A glutamate, the middle one of three in a row at the end of a helix, sits at the center of the site this antibody Fv covers on an HMA domain-containing protein from the FCB group. All structures and binding effects described here are computed predictions, not experimental results.

Target sequence: MSRHTETFTIEGMSCSHCVHAVRQALAGIEGVDVESVEIGSATVHYDDARASRDALVAAIEEEGYRVSNGA

Starting antibody: VH: QVQLQESGPGLVKPSETLSLTCTVSGSSVNSGQYHWVRQPPGKGLEGLGVIGRLSNTIYNSALMSRVTISKDNSKSQVSLKMSSLTAADTAVYYCARFVYGDYTVVWGQGTTVTVSS VL: DIQMTQSPSSLSASLGDRVTISCSASQGIDNYLNWYQQKPDGTVKLLIYYASNLNSGVPSRFSGSGSGTDYTLTISSLQPEDIATYYCQQNFLMALTFGGGTKLEIK

A model of the two together, with the target as the first chain:
Amino acid sequence: MSRHTETFTIEGMSCSHCVHAVRQALAGIEGVDVESVEIGSATVHYDDARASRDALVAAIEEEGYRVSNGA
Amino acid sequence: QVQLQESGPGLVKPSETLSLTCTVSGSSVNSGQYHWVRQPPGKGLEGLGVIGRLSNTIYNSALMSRVTISKDNSKSQVSLKMSSLTAADTAVYYCARFVYGDYTVVWGQGTTVTVSS
Amino acid sequence: DIQMTQSPSSLSASLGDRVTISCSASQGIDNYLNWYQQKPDGTVKLLIYYASNLNSGVPSRFSGSGSGTDYTLTISSLQPEDIATYYCQQNFLMALTFGGGTKLEIK
């Protein structure tokens, strides 16, 4: 099992309201520690036994934003 | 299975506030994105905004000062409010449900709103 | 918001013709583009999703192509039931935005 630090590049964030929405979406996932969320990016720590990158991307994109480094 | 039904007043006067509801059956309002889209007579489709699973809202920038989208899980409803109506707001109003990761979009049948004195 | 420019605004073609409708986005949308058909009665159907995928139940004469900012809907052999208005729509970023529509008529 390993812990990951990942920084997502996020399209569609234009205000501080967007920062809060992304933080809430990520914080709702068990095993995820949100280090920072800024306009255009989010940095998280997670254990891959408890959370997956795909789940993190889905949580962000369900709120209407787009992760551009998720291909 | 998932069905959406718009309802509202039909006729509204200028300067008033439009209130529409979209009643969702066959799924929870907390499992997907809900959009409001309108179509003025003889014109194209215009997205008004979206409400996400966690009630985050994102609005069409041209309309964001006048539009509010909300949802009420206990009533299985998504609502649209639009203030300061003018004749240009006459349109058919649709709600639509988008499920992330599934490219299926479910549209309501639409409700006609006429803004006239 | 991402602006979608659709052309032509109207089109008249003969049965059996190949029809092409163009859609251009104000920025790259990474194939997050849908095509819809709206029949004269107002019913809206999804034809193509993610730029080129044919939705279930849609005739194979419909196809989509393109990338980046420029996308195309093609009807390979026009049929009488294809009388409709066609819209492109991006879902790369919210709020959803649509092209202005292409009204297709058969002469």

Numbering runs sequentially along each chain, not by an antibody scheme. Antibody residues are labelled heavy-chain or light-chain, and unlabelled residues, such as that glutamate, E62, belong to the target.

The first substitution is light-chain M94A in CDR-L3, where the methionine rests against target G64. It is computed to be strongly favorable and is kept. Alanine still touches G64, and heavy-chain R53 gains a backbone-to-backbone hydrogen bond with E62. A small side chain may let the antibody settle closer to this glycine-containing loop.

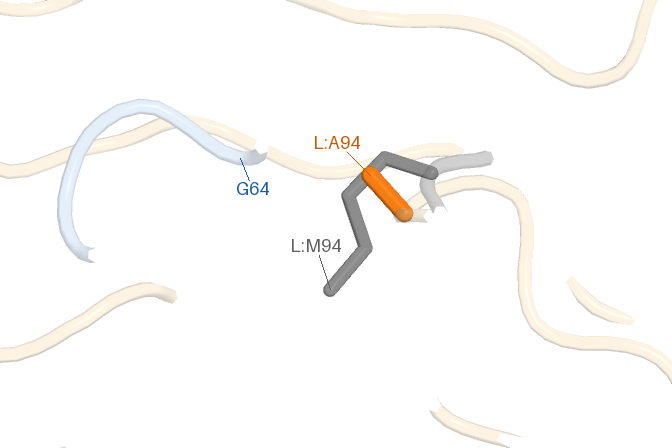
Light-chain M94A beside target G64, with the old side chain gray, the new one orange and the target blue. Throughout, dashed lines are the polar contacts of just the one model drawn; the description keeps to bonds found in a majority of the models.

Next door, light-chain L93I replaces a leucine that touches E11. Compared with the best design so far, it is computed to be neutral, so leucine stays. Isoleucine also reaches G12, and light-chain A94 gains a backbone hydrogen bond with G64, showing that extra contacts need not improve a prediction.

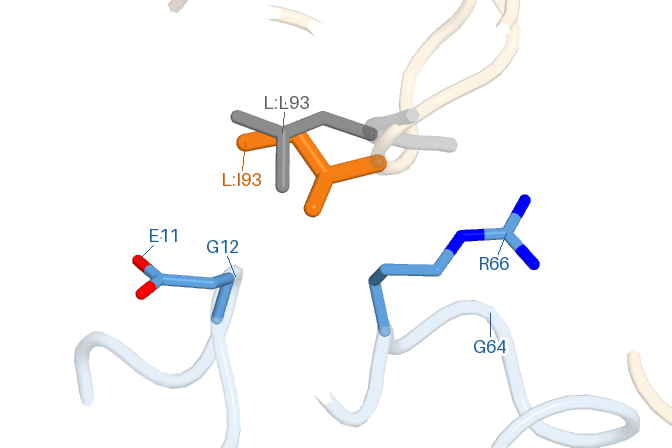
Light-chain L93I with target E11, G12, G64 and R66.

Heavy-chain Q33S/Y34W/V105Y alters CDR-H1 and CDR-H3. The glutamine hydrogen-bonds to the backbone of E61, while the other two residues have no lasting target contact. The design is computed to be favorable, and all three substitutions carry forward. Serine lies against E62, the backbones of heavy-chain G32 and heavy-chain Y100 bond to that glutamate, and the latter residue reaches D54. The new aromatics make no steady contact but could shape the loops, so no single substitution can take the credit.

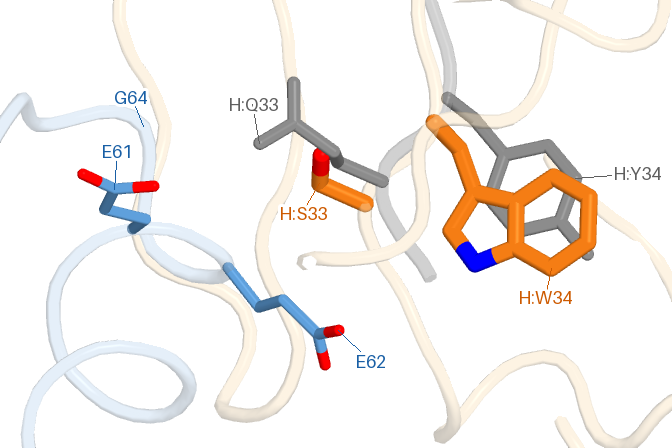
Heavy-chain Q33S/Y34W with target E61, E62 and G64.

In CDR-H2, heavy-chain L54F enlarges a leucine that contacts Q24, A25 and E63. The computed effect is neutral, and it is not adopted. Phenylalanine trades Q24 for A59 and retains the backbone hydrogen bond to E63, apparently an even exchange.

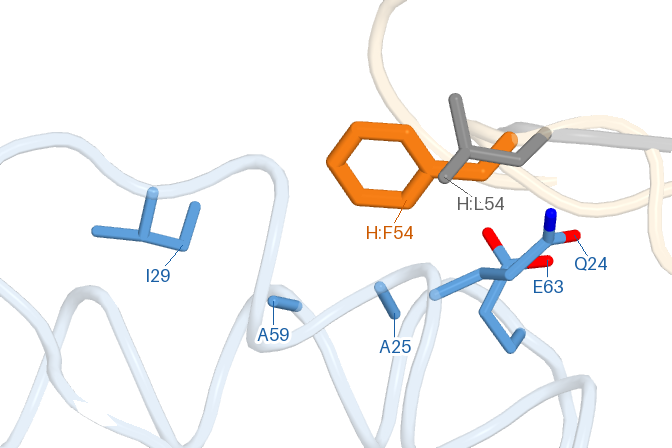
Heavy-chain L54F among target Q24, A25, I29, A59 and E63.

Heavy-chain R53T/N56R/Y100N changes three interface residues. The arginine forms a salt bridge with E62, the asparagine hydrogen-bonds to E63 and Y65, and the tyrosine lies along D54, V57, A58, E61 and E62. This is computed to be strongly unfavorable. No reliable binding arrangement emerges, so the loss cannot be traced to particular contacts.

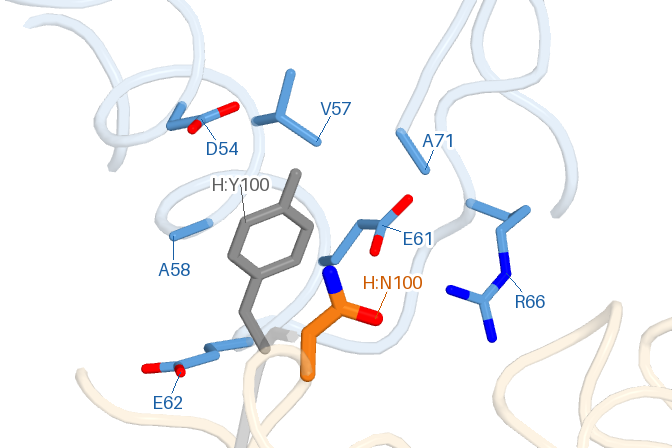
Heavy-chain Y100N overlaid on the earlier complex, near target D54, V57, A58, E61 and E62.

The next design pairs heavy-chain Y100N with light-chain L93Y, replacing that same CDR-H3 tyrosine and the leucine beside E11. The pair is computed to be strongly unfavorable. Asparagine bonds to E61 but no longer reaches D54 or V57, while the new light-chain tyrosine spreads over E11, G12 and Y65. Lost coverage of the helix is a plausible cause, though either substitution could contribute.

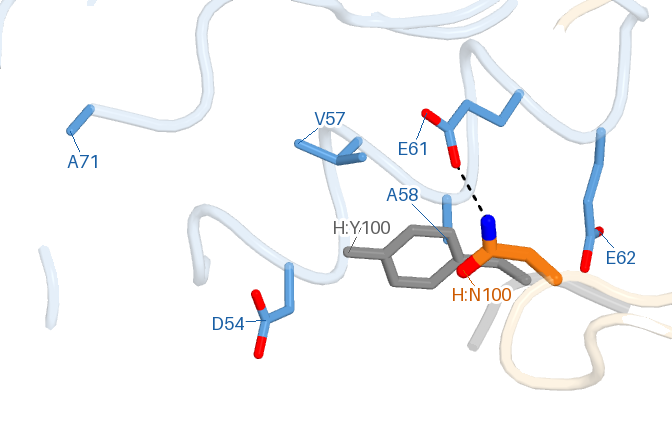
Heavy-chain Y100N with target D54, V57, A58, E61 and E62.

Heavy-chain R53Y/L54I/F98W replaces the arginine paired with E62, the leucine against Q24, A25 and E63, and a CDR-H3 phenylalanine that only grazes E61, E62 and R66. Computed to be strongly unfavorable, it leaves the antibody's placement uncertain. The missing positive charge is one suspect.

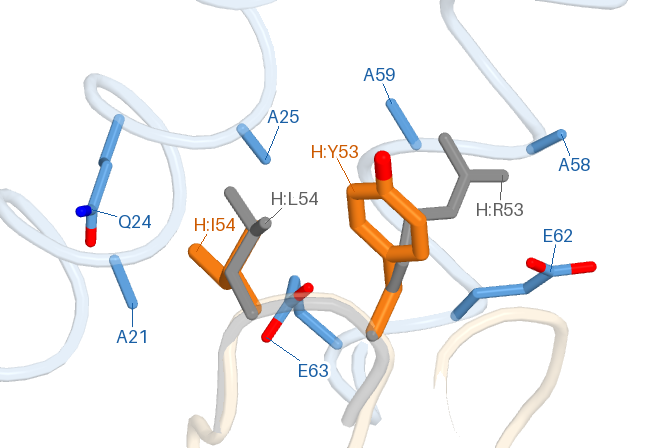
Heavy-chain R53Y/L54I overlaid on the earlier complex, near target Q24, A25, E62 and E63.

Heavy-chain G32A/R53K changes two partners of E62: a glycine that bonds through its backbone and the salt-bridging arginine. The result is computed to be unfavorable. Lysine preserves the arginine's contacts, including the salt bridge, but the alanine and heavy-chain S33 lose touch with E62. The added methyl group may disturb CDR-H1, although a cost from lysine cannot be excluded.

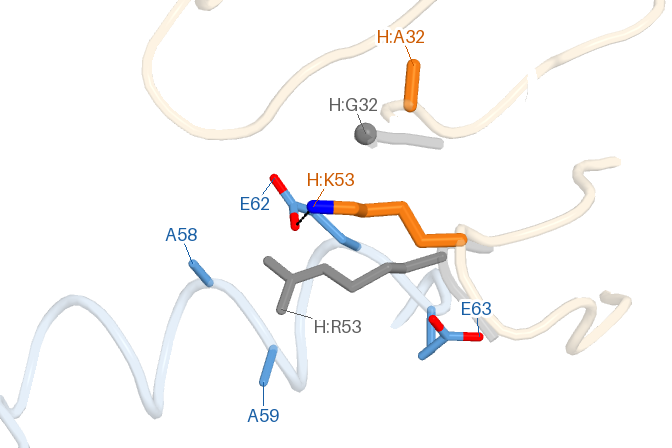
Heavy-chain G32A/R53K with target A58, A59, E62 and E63.

Heavy-chain R53Y alone replaces the arginine, which supplements its salt bridge with backbone hydrogen bonds to E62 and E63. It is computed to be strongly unfavorable, with no dependable model of the complex. One substitution here is thus enough for a large loss, probably because a bulky, neutral ring cannot complement this acidic patch.

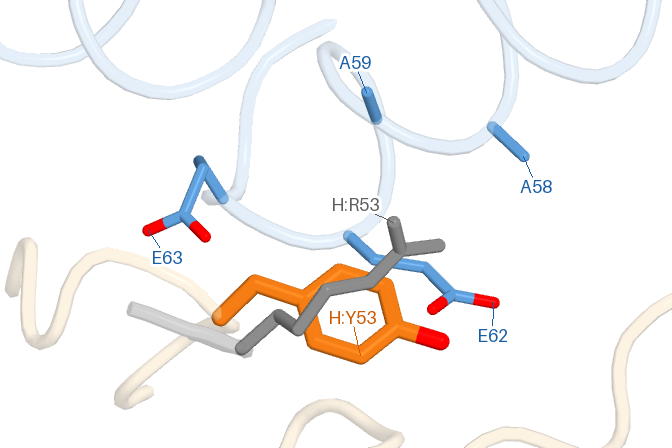
Heavy-chain R53Y overlaid on the earlier complex, near target A58, A59, E62 and E63.

In CDR-H3, heavy-chain V99K puts a positive charge where valine just brushes E62. The change is computed to be neutral and is left behind. Lysine does form a salt bridge with E62, but that glutamate already has a partner, and the cost of taking lysine out of water may cancel the gain.

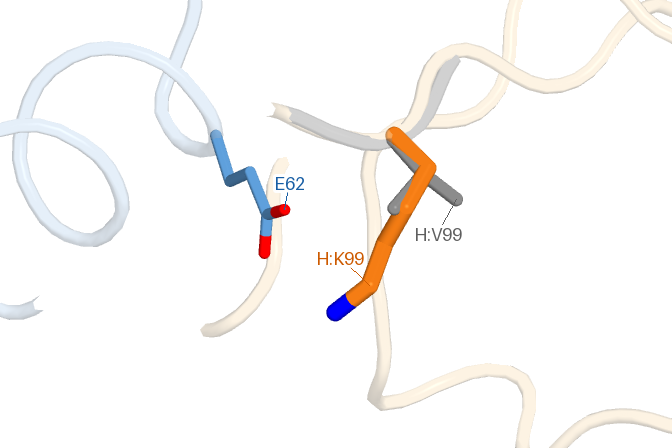
Heavy-chain V99K beside target E62.

Heavy-chain R53L/F98W comes with light-chain F92R. Besides the arginine at E62 and the lightly engaged CDR-H3 phenylalanine, this replaces a CDR-L3 ring resting on E11 and R66. The combination is computed to be strongly unfavorable and cannot be placed reliably on the target. Leucine cannot form a salt bridge, and the new arginine might repel R66.

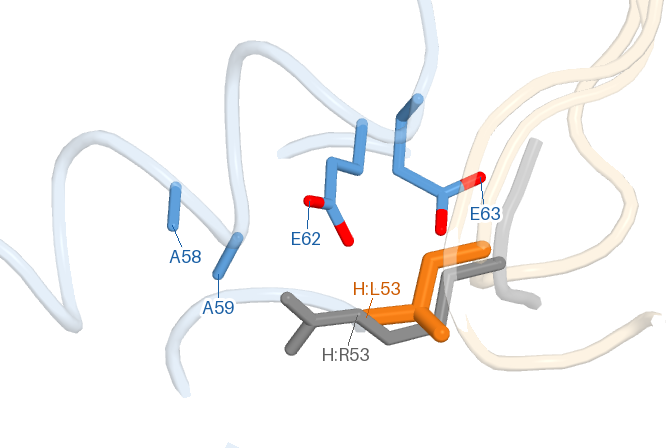
Heavy-chain R53L overlaid on the earlier complex, near target A58, A59, E62 and E63.

Heavy-chain L54F and light-chain L93I now appear together, replacing the leucine at Q24, A25 and E63 and the one at E11. The pair is computed to be favorable and becomes the best design so far. Phenylalanine contacts A25, A59 and E63, isoleucine covers E11 and G12, and light-chain A94 both touches G64 and bonds to its backbone. Each substitution was neutral when tried alone, so small packing gains on opposite sides of the site may be adding up.

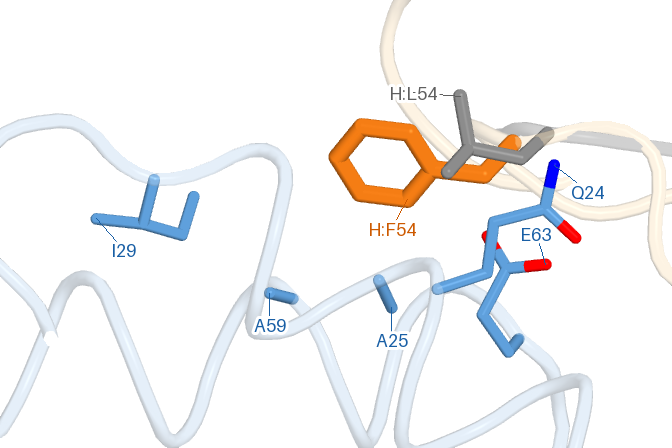
Heavy-chain L54F with target Q24, A25, I29, A59 and E63.

Heavy-chain R53L/I58G/F98L replaces the arginine at E62, a CDR-H2 isoleucine lying on G64 and Y65, and the phenylalanine that now skims only E61. It is computed to be strongly unfavorable, and no trustworthy arrangement results. Losing the charge could suffice, and glycine also gives up a nonpolar packing surface.

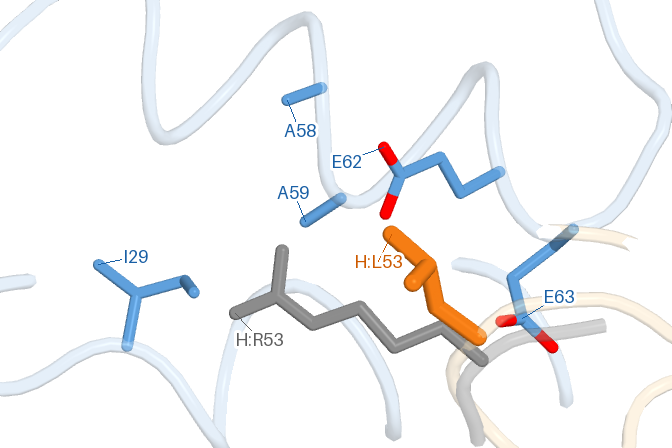
Heavy-chain R53L overlaid on the earlier complex, near target I29, A58, A59, E62 and E63.

Light-chain F92V shrinks the residue that lies against E11 and R66 and hydrogen-bonds to R66 through its backbone. This single substitution is computed to be strongly unfavorable. Valine keeps E11 but loses both interactions with R66, and light-chain I93 slips off E11. New contacts from heavy-chain F98 to R66 and heavy-chain Y103 to E61 do not compensate. An aromatic face probably supports the long arginine side chain better than valine can.

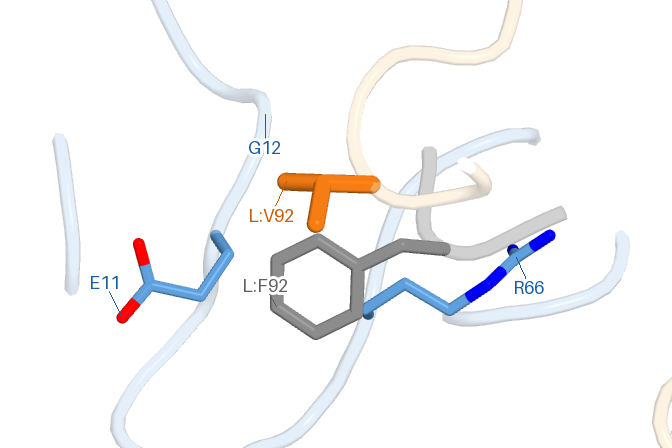
Light-chain F92V with target E11, G12 and R66.

Heavy-chain G52R/N56R/T57N alters CDR-H2. The glycine lightly touches E62 and E63, the asparagine hydrogen-bonds to H17, E63 and Y65, and the threonine grazes H17. The design is computed to be strongly unfavorable, with its position on the target unresolved. Even beside glutamates, two long arginines may crowd the loop and disrupt its hydrogen bonds.

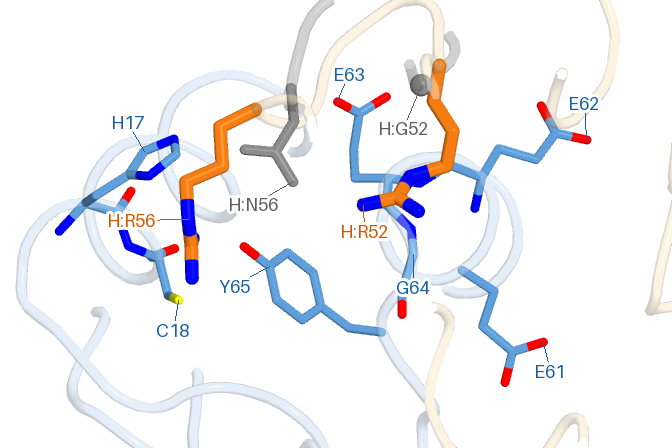
Heavy-chain G52R/N56R overlaid on the earlier complex, near target H17, E62, E63 and Y65.

Heavy-chain Y100N on its own replaces the tyrosine that spans the helix from D54 to E62 and now also hydrogen-bonds to D54. It is computed to be strongly unfavorable. Asparagine holds no steady contact, and E62 loses interactions with heavy-chain G32, heavy-chain S33 and the backbone of heavy-chain R53. The ring therefore seems both to cover the helix and to keep neighboring loops seated.

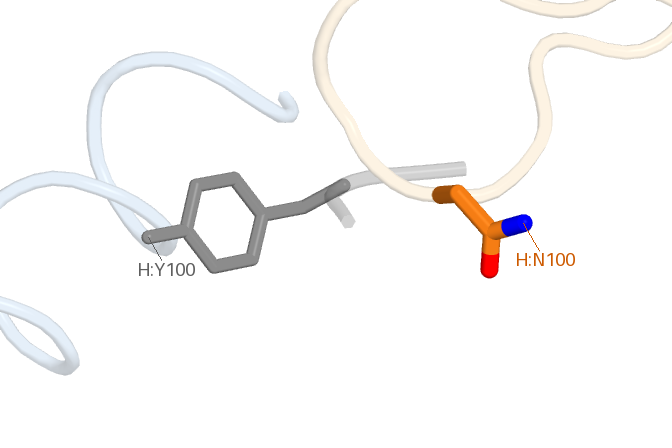
Heavy-chain Y100N, with the earlier antibody overlaid on the new pose.

The best design overall combines heavy-chain Q33S/Y34W/L54F/V105Y with light-chain L93I/M94A. Relative to the start it is computed to be strongly favorable, and its interface is predicted with confidence.

Final antibody: VH: QVQLQESGPGLVKPSETLSLTCTVSGSSVNSGSWHWVRQPPGKGLEGLGVIGRFSNTIYNSALMSRVTISKDNSKSQVSLKMSSLTAADTAVYYCARFVYGDYTYVWGQGTTVTVSS VL: DIQMTQSPSSLSASLGDRVTISCSASQGIDNYLNWYQQKPDGTVKLLIYYASNLNSGVPSRFSGSGSGTDYTLTISSLQPEDIATYYCQQNFIAALTFGGGTKLEIK

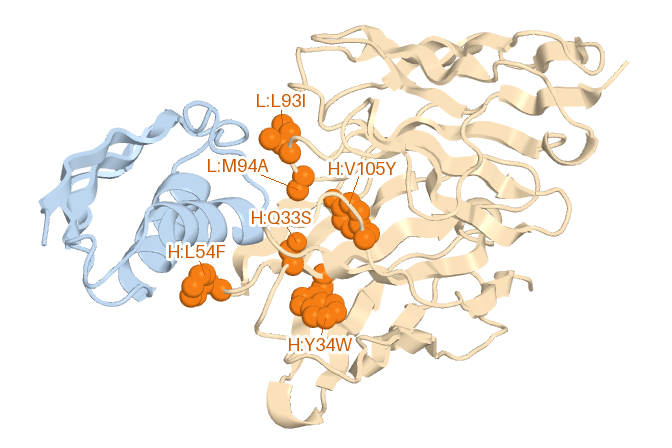
The final complex, with the target pale blue, the antibody pale orange and side chains that differ from the start as orange spheres.

The predictions favor a binder that surrounds E62 and sets aromatic rings against the surfaces nearby. Heavy-chain R53 supplies the positive charge, heavy-chain Y100 covers the helix, and light-chain F92 supports R66, each backed by a single-substitution comparison. They also favor a small residue at light-chain 94, and phenylalanine at heavy-chain 54 together with isoleucine at light-chain 93. With less certainty, because these positions changed only in groups, they favor small residues at heavy-chain 32 and 33, a compact hydrogen-bonding side chain at heavy-chain 56 and a nonpolar one at heavy-chain 58. They argue against removing the central charge or shrinking the rings at heavy-chain 100 and light-chain 92, and they show no benefit from adding positive residues merely because the site is acidic.